Q: The target is the glycine cleavage system H protein from Paramagnetospirillum magneticum, and the binder is a 70-residue minibinder.

Target: MSSKRFTKDHEWIEVDGDVGTVGISDYAQHALGDVVFVEVPEPGRVVAKGAEAAVVESVKAASEVYSPVSGTVTAGNQAIVDQPGLVNEAAEGAAWFFKLTLSNPGEVADLMDQAAYDAYLKTLE

Starting binder: MISEVARRILDFARLAIEVAERAGFSEEFLSELREVAAQIESASRRELRRIVRLMRSVLQEAEERLERRQ

Here is the predicted structure of the unmutated complex.
């Protein structure tokens, strides 16, 4: 059973086998406001944990999406590039940003599960 | 035909210009913004990103001006 793990920068990852799916949390899309522009990484790009992998631009801010883990990108989500508003509608579901093959699966253990992330969000109040 | 990205950016640009007009930006500057907005439908992705950043800056300044009047 896969479950989401989160960074303090509000990225999520869901791992199935050696493939991770990455997006931004519902908290992040709410803080950004109306998303107008998205860039996702090309397949084959190698990213290190914490590296800039994607871009999201909203009416309020521009933000980088950092990779939660090291790996090689296998897909970028063209749906959110074509329809950036999907990020506001389905951030933790259909509006994933990219998929990657993990190069260091142990890095997932360093990330917050849902309960830890919820507790972390309360500290930002 | 206009892409969904360009449509969202155009809607944002129109809002920013409307608020700037209410905030008392000069007609010369507003005219320049409208010319930029007219390019959105044919703009490259790189140009669209620059336009978004411009309009965000304009909106922030316009809102600050209106707040000082309140």
């Amino acid at each position: 059973m896969s479950s989401k793990r989160f960074t303090k920068d509000h990225e999520w990852i869901e791992v199935d086998g050696d493939v991770g799916t990455v997006g931004i949390s519902d908290y992040a899309q709410h803080a950004l406001g109306d998303v107008v522009f998205v860039e996702v990484p090309e397949p084959g790009r190698v990213v290190a944990k914490g590296a800039e992998a994607a871009v999201v631009e909203s009416v309020k801010a521009a933000s980088e999406v950092y990779s939660p883990v090291s790996g090689t990108v296998t897909a970028g989500n063209q749906a959110i590039v074509d329809q950036p508003g999907l990020v506001n509608e389905a951030a933790e579901g259909a509006a994933w940003f990219f998929k990657l093959t993990l190069s260091n699966p142990g890095e997932v253990a360093d990330l917050m599960d849902q309960a830890a992330y919820d507790a972390y969000l309360k500290t930002l109040e | 035909m206009i892409s969904e990205v360009a449509r969202r950016i155009l809607d944002f640009a129109r809002l920013a210009i409307e608020v700037a007009e209410r905030a008392g930006f000069s007609e010369e500057f507003l005219s320049e913004l409208r010319e930029v907005a007219a390019q959105i439908e044919s703009a490259s992705r790189r140009e669209l990103r620059r336009i978004v950043r411009l309009m965000r800056s304009v909106l922030q300044e316009a809102e600050e001006r209106l707040e000082r009047r309140q």

Where is the site?

A: It spans the target's strands and loops at D34 to E39 and V55 to A62, plus a mostly helical stretch from V81 to N88. All structures and outcomes here are computed, so experiments might show something different.

Q: Is the E63->L variant predicted to be the better binder?

A: Yes, predicted better, and it becomes the baseline. Neither side chain at this helix 3 position steadily touches the target. Binder E4 gains contact with target Q83, but any link is indirect.

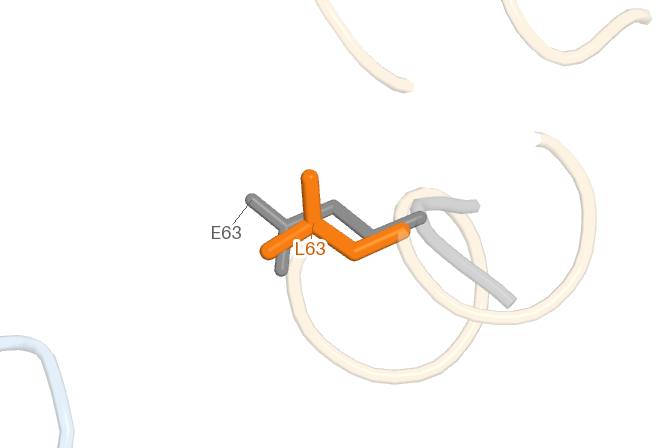
E63->L, with no target residue near enough to draw; close-ups show old side chains in gray, new ones in orange and target residues in blue. Here and below, any dashes link polar atoms that lie close in one sampled model; the discussion ignores those that don't recur across predictions.

Q: Does E4->N + R8->F + R53->Y + R56->V retain less predicted affinity than the baseline?

A: Yes, far less, with no reliable placement. In the baseline, binder R53 and R56 form salt bridges with target E57, R8 and R56 hydrogen-bond to the target's backbone, and E4 touches target Q83. Losing that network probably matters, though no single mutation can be blamed.

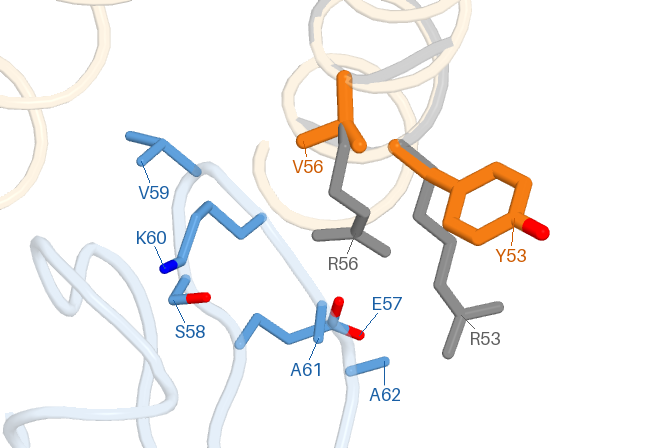
R56->V and R53->Y laid onto the earlier pose, beside target E57 to A62.

Q: Is F12->W expected to improve binding, or is it a liability?

A: It's a large predicted liability. Binder F12 in helix 1 rests against target V59, while the variant has no dependable pose. The larger indole ring may not fit there.

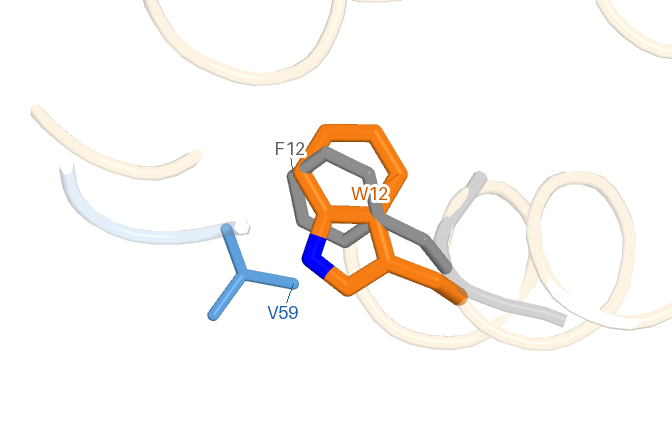
F12->W laid onto the earlier pose, beside target V59.

Q: Is R8->Q predicted to give a better binder?

A: No, predicted worse. The helix 1 arginine hydrogen-bonds to the backbone of target V35 and touches V36. Glutamine meets target D34 instead, and neighboring contacts rearrange. It may be too short to keep the backbone bond.

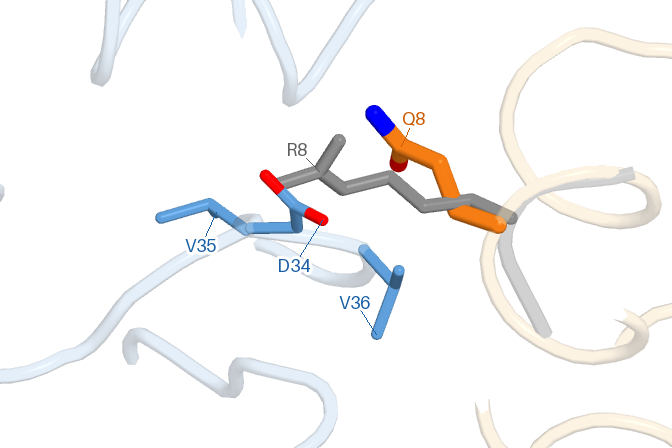
R8->Q near target D34, V35 and V36, with the old binder laid onto the new pose.

Q: Does A62->G in the binder retain less predicted affinity?

A: No, about the same, so the baseline stays. This helix 3 position has no steady target contact either way. Binder E4 loses its touch on target Q83 at no evident cost.

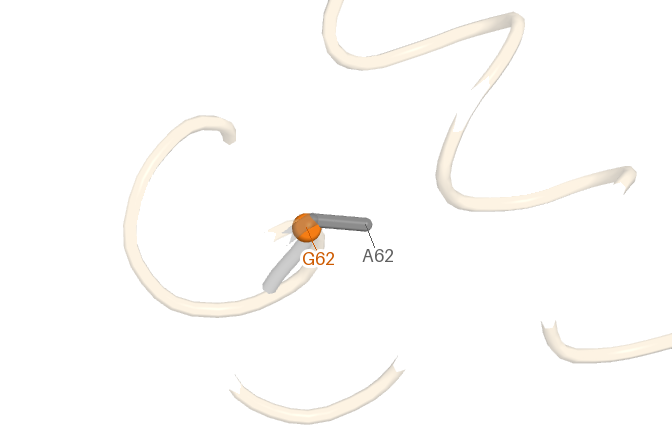
Binder A62->G, with no target residue near enough to draw.

Q: Does I40->V improve modelled binding, or is it a liability?

A: It improves predicted binding and is carried forward. Neither residue at this helix 2 position holds a target contact, so the interface doesn't explain the gain.

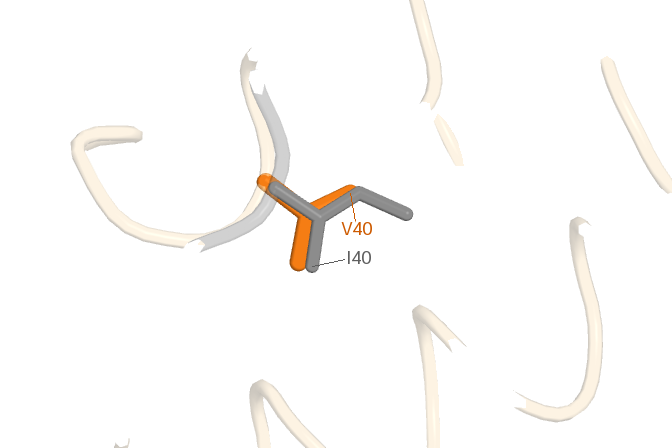
I40->V, with no target residue in drawing range.

Q: Is the E4->D variant predicted to bind better?

A: No, predicted worse. Glutamate in helix 1 lies against target Q83, whereas aspartate only grazes D82 and Q83. Binder R8 also loses contact with target V36. The charge is unchanged, so the shorter reach may be responsible.

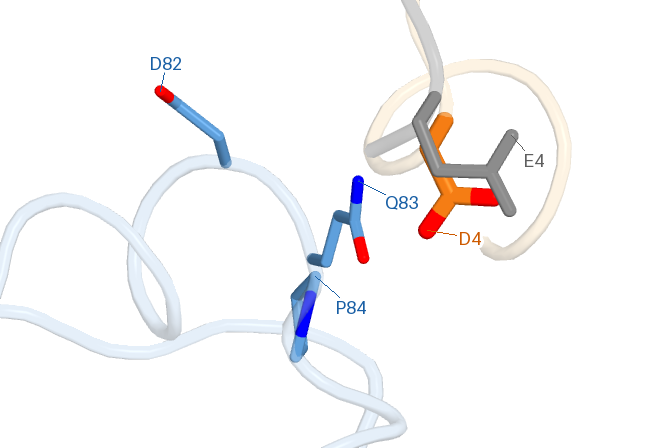
E4->D beside target D82, Q83 and P84.

Q: Does V5->A retain less computed affinity than the baseline?

A: No, it is predicted to hold more, and it joins the baseline. Valine in helix 1 touches target P84. Alanine keeps that contact, settles against target D82 and forms a backbone-to-backbone hydrogen bond with it. The smaller side chain probably lets the main chains approach.

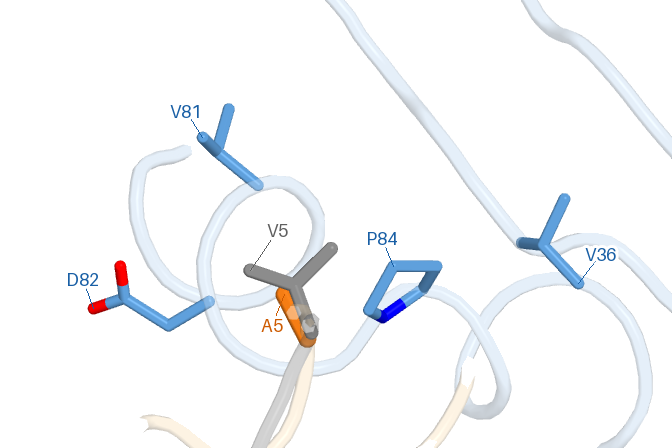
V5->A among target V36, V81, D82 and P84.

Q: Is R8->Q + I9->F + F12->I + R45->E expected to help binding or hurt it?

A: It hurts greatly in the prediction, leaving no trustworthy pose. Binder R8, I9 and F12 originally cover target V35, V36 and V59, while R45 lies on target F37 and bonds to the V38 backbone. R8->Q is unfavorable alone, but the other contributions can't be separated.

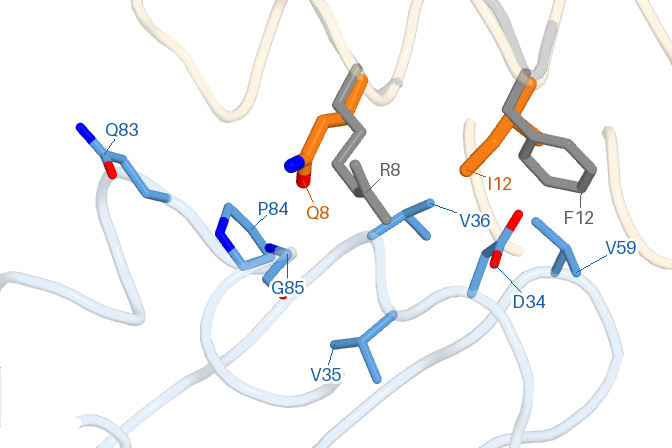
R8->Q and F12->I laid onto the earlier pose, near target D34 to V36, V59 and Q83 to G85.

Q: Is E4->F predicted to make a better binder?

A: No, predicted worse. Phenylalanine touches target Q83 as glutamate does, and binder R8 even gains contact with target G85 and a hydrogen bond to N88. These contacts don't account for the decline.

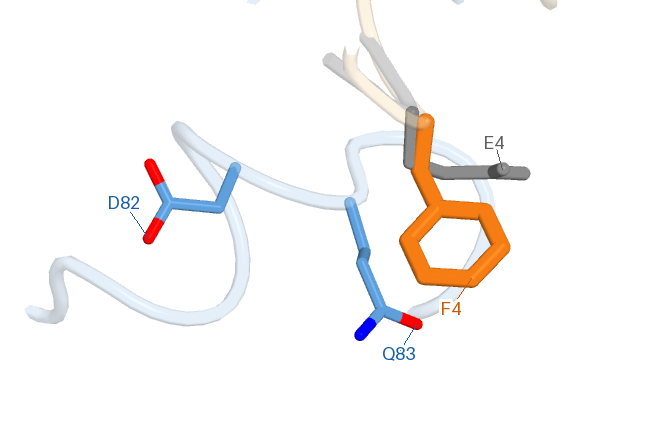
E4->F beside target D82 and Q83.

Q: Does R56->K retain less predicted affinity?

A: Yes, far less, and its placement is uncertain. The helix 3 arginine forms a salt bridge with target E57, bonds to the S58 backbone and lies along V59, K60 and A61. Lysine keeps the charge, which suggests that arginine's reach and flat, hydrogen-bonding guanidinium group matter.

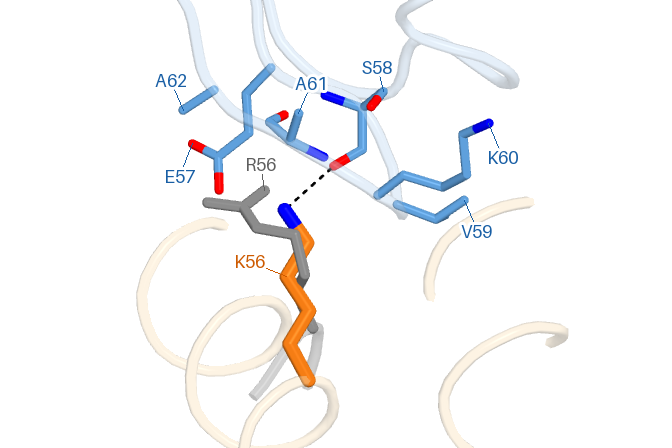
R56->K beside target E57 to A62.

Q: Does I2->L + E27->P + E35->R + R50->A improve modelled binding, or is it a liability?

A: It improves predicted binding, and all four enter the baseline. Binder position 2 is in a loop, 27 and 35 in helix 2, and 50 in helix 3. None steadily contacts the target before or after, so the gain is unexplained and belongs to the set.

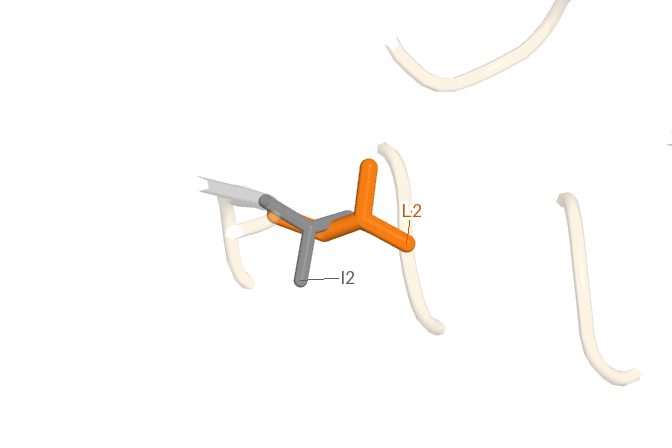
I2->L, with no target residue near enough to draw.

Q: Is the L15->R variant predicted to be the better binder?

A: No, predicted comparable, and it isn't kept. The helix 1 leucine has no lasting target contact, and arginine merely brushes target V59, apparently adding little.

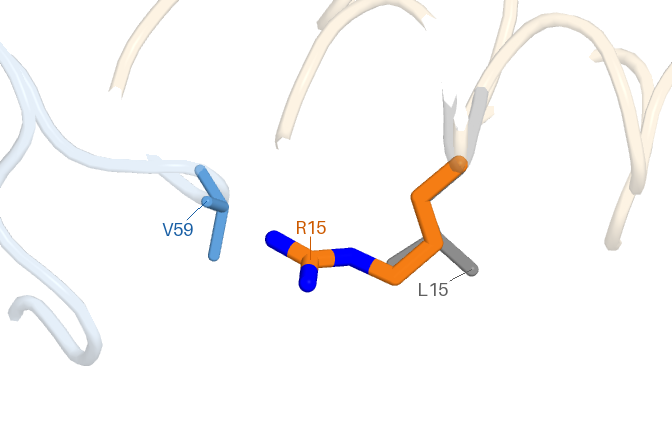
L15->R near target V59.

Q: Does R49->N retain less modelled affinity than the baseline?

A: Yes, far less, with no reliable pose. The helix 3 arginine lies across target F37 and V55 and forms salt bridges with E39 and E57. Short, neutral asparagine presumably can't replace either the packing or the charge pairing.

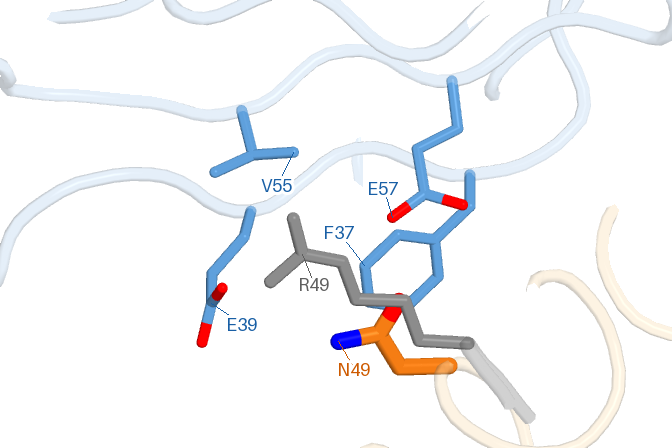
R49->N among target F37, E39, V55 and E57.

Q: Is R8->K + R45->A + R53->K + R56->I expected to improve binding, or is it a liability?

A: It's a large predicted liability, and the variant can't be placed with confidence. These binder arginines supply hydrogen bonds to the backbone of target V35, V38, S58 and A61, plus salt bridges to E57. Losing R56 could be enough, given the result with lysine there, but this design doesn't isolate it.

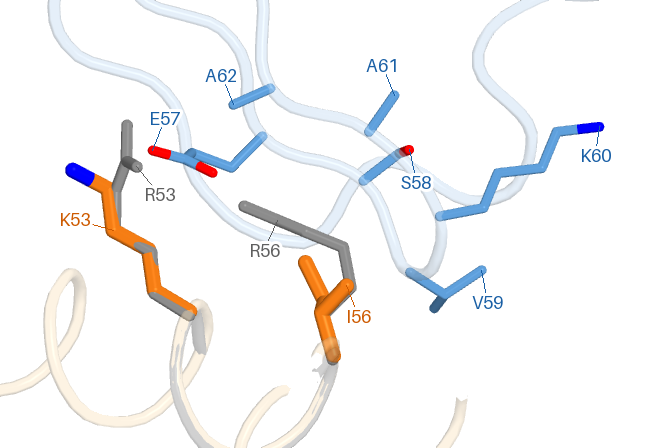
R56->I and R53->K laid onto the earlier pose, beside target E57 to A62.

Q: Is S31->R predicted to give a better binder?

A: No, predicted comparable, so serine stays. Neither residue at this helix 2 position steadily meets the target. Binder R56 picks up contact with target A62 without apparent benefit.

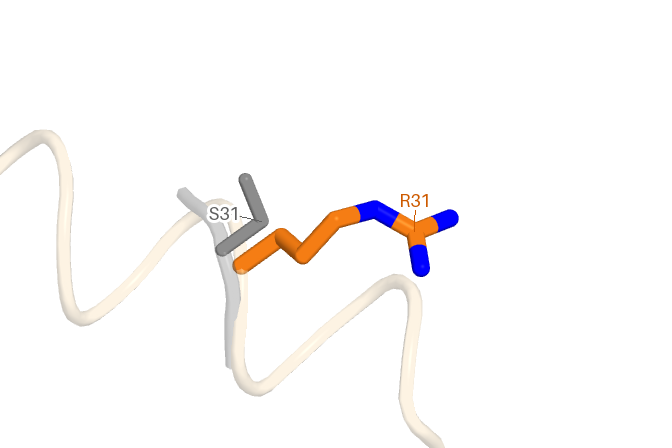
S31->R, with no target residue in drawing range.

Q: Does E4->R + I9->Y + F12->M + R45->E retain less predicted affinity?

A: Yes, far less, and no dependable pose emerges. In the baseline, binder E4 touches target Q83, I9 and F12 cover target V36 and V59, and R45 engages target F37 and V38. Reversing the charge of R45 near an acidic surface may hurt, but that mutation never appears alone.

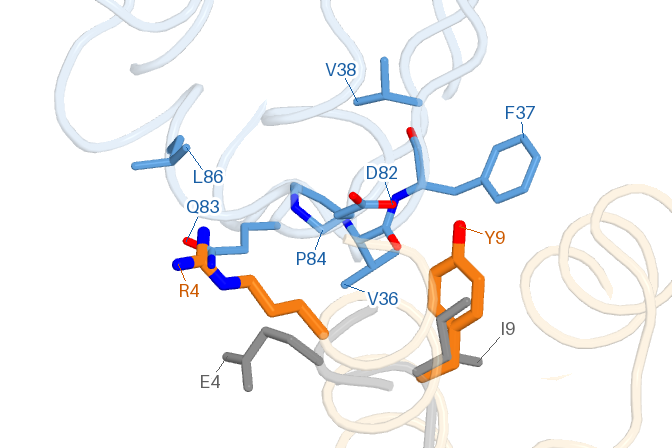
I9->Y and E4->R laid onto the earlier pose, near target V36 to V38, D82 to P84 and L86.

Q: Which design is best overall?

A: The one carrying I2->L + V5->A + E27->P + E35->R + I40->V + R50->A + E63->L. It is predicted to bind far better than the start, with a confidently modelled interface.

Final binder: MLSEAARRILDFARLAIEVAERAGFSPEFLSELRRVAAQVESASRRELRAIVRLMRSVLQEALERLERRQ

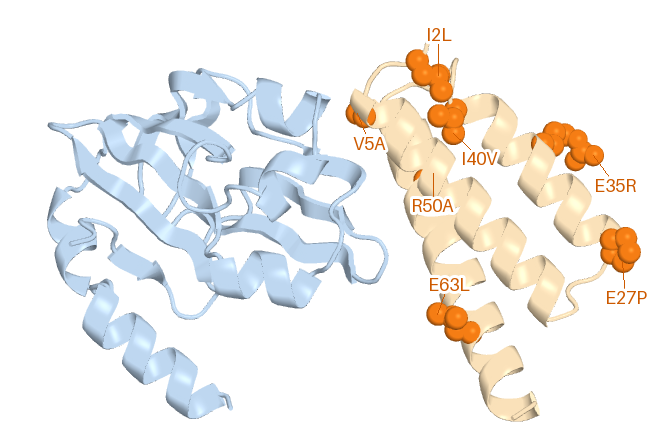
The final complex, with the target pale blue, the binder pale orange and side chains that differ from the start as orange spheres.

Q: What does this target want from a binder?

A: The predictions favor arginines on helix 3 that combine packing with polar bonds. The clearest cases are binder R49, bridging target E39 and E57, and binder R56, engaging E57 and the backbone beyond it. Binder R45 and R53 make similar contacts but are only changed in groups. Beside them, binder L48 and V52 supply nonpolar contact with target F37 and V36.

On helix 1, the predictions favor glutamate at 4, a small alanine at 5 against target D82 and P84, and arginine at 8 reaching the target V35 backbone. Binder I9 and F12 cover the hydrophobic patch at target V36 and V59.

They argue against shortening the binder's R8, R49 or R56, even with the charge preserved at 56, and against tryptophan at 12 or aspartate or phenylalanine at 4. Mutations away from the interface can improve predicted binding, while added contacts alone don't guarantee a gain.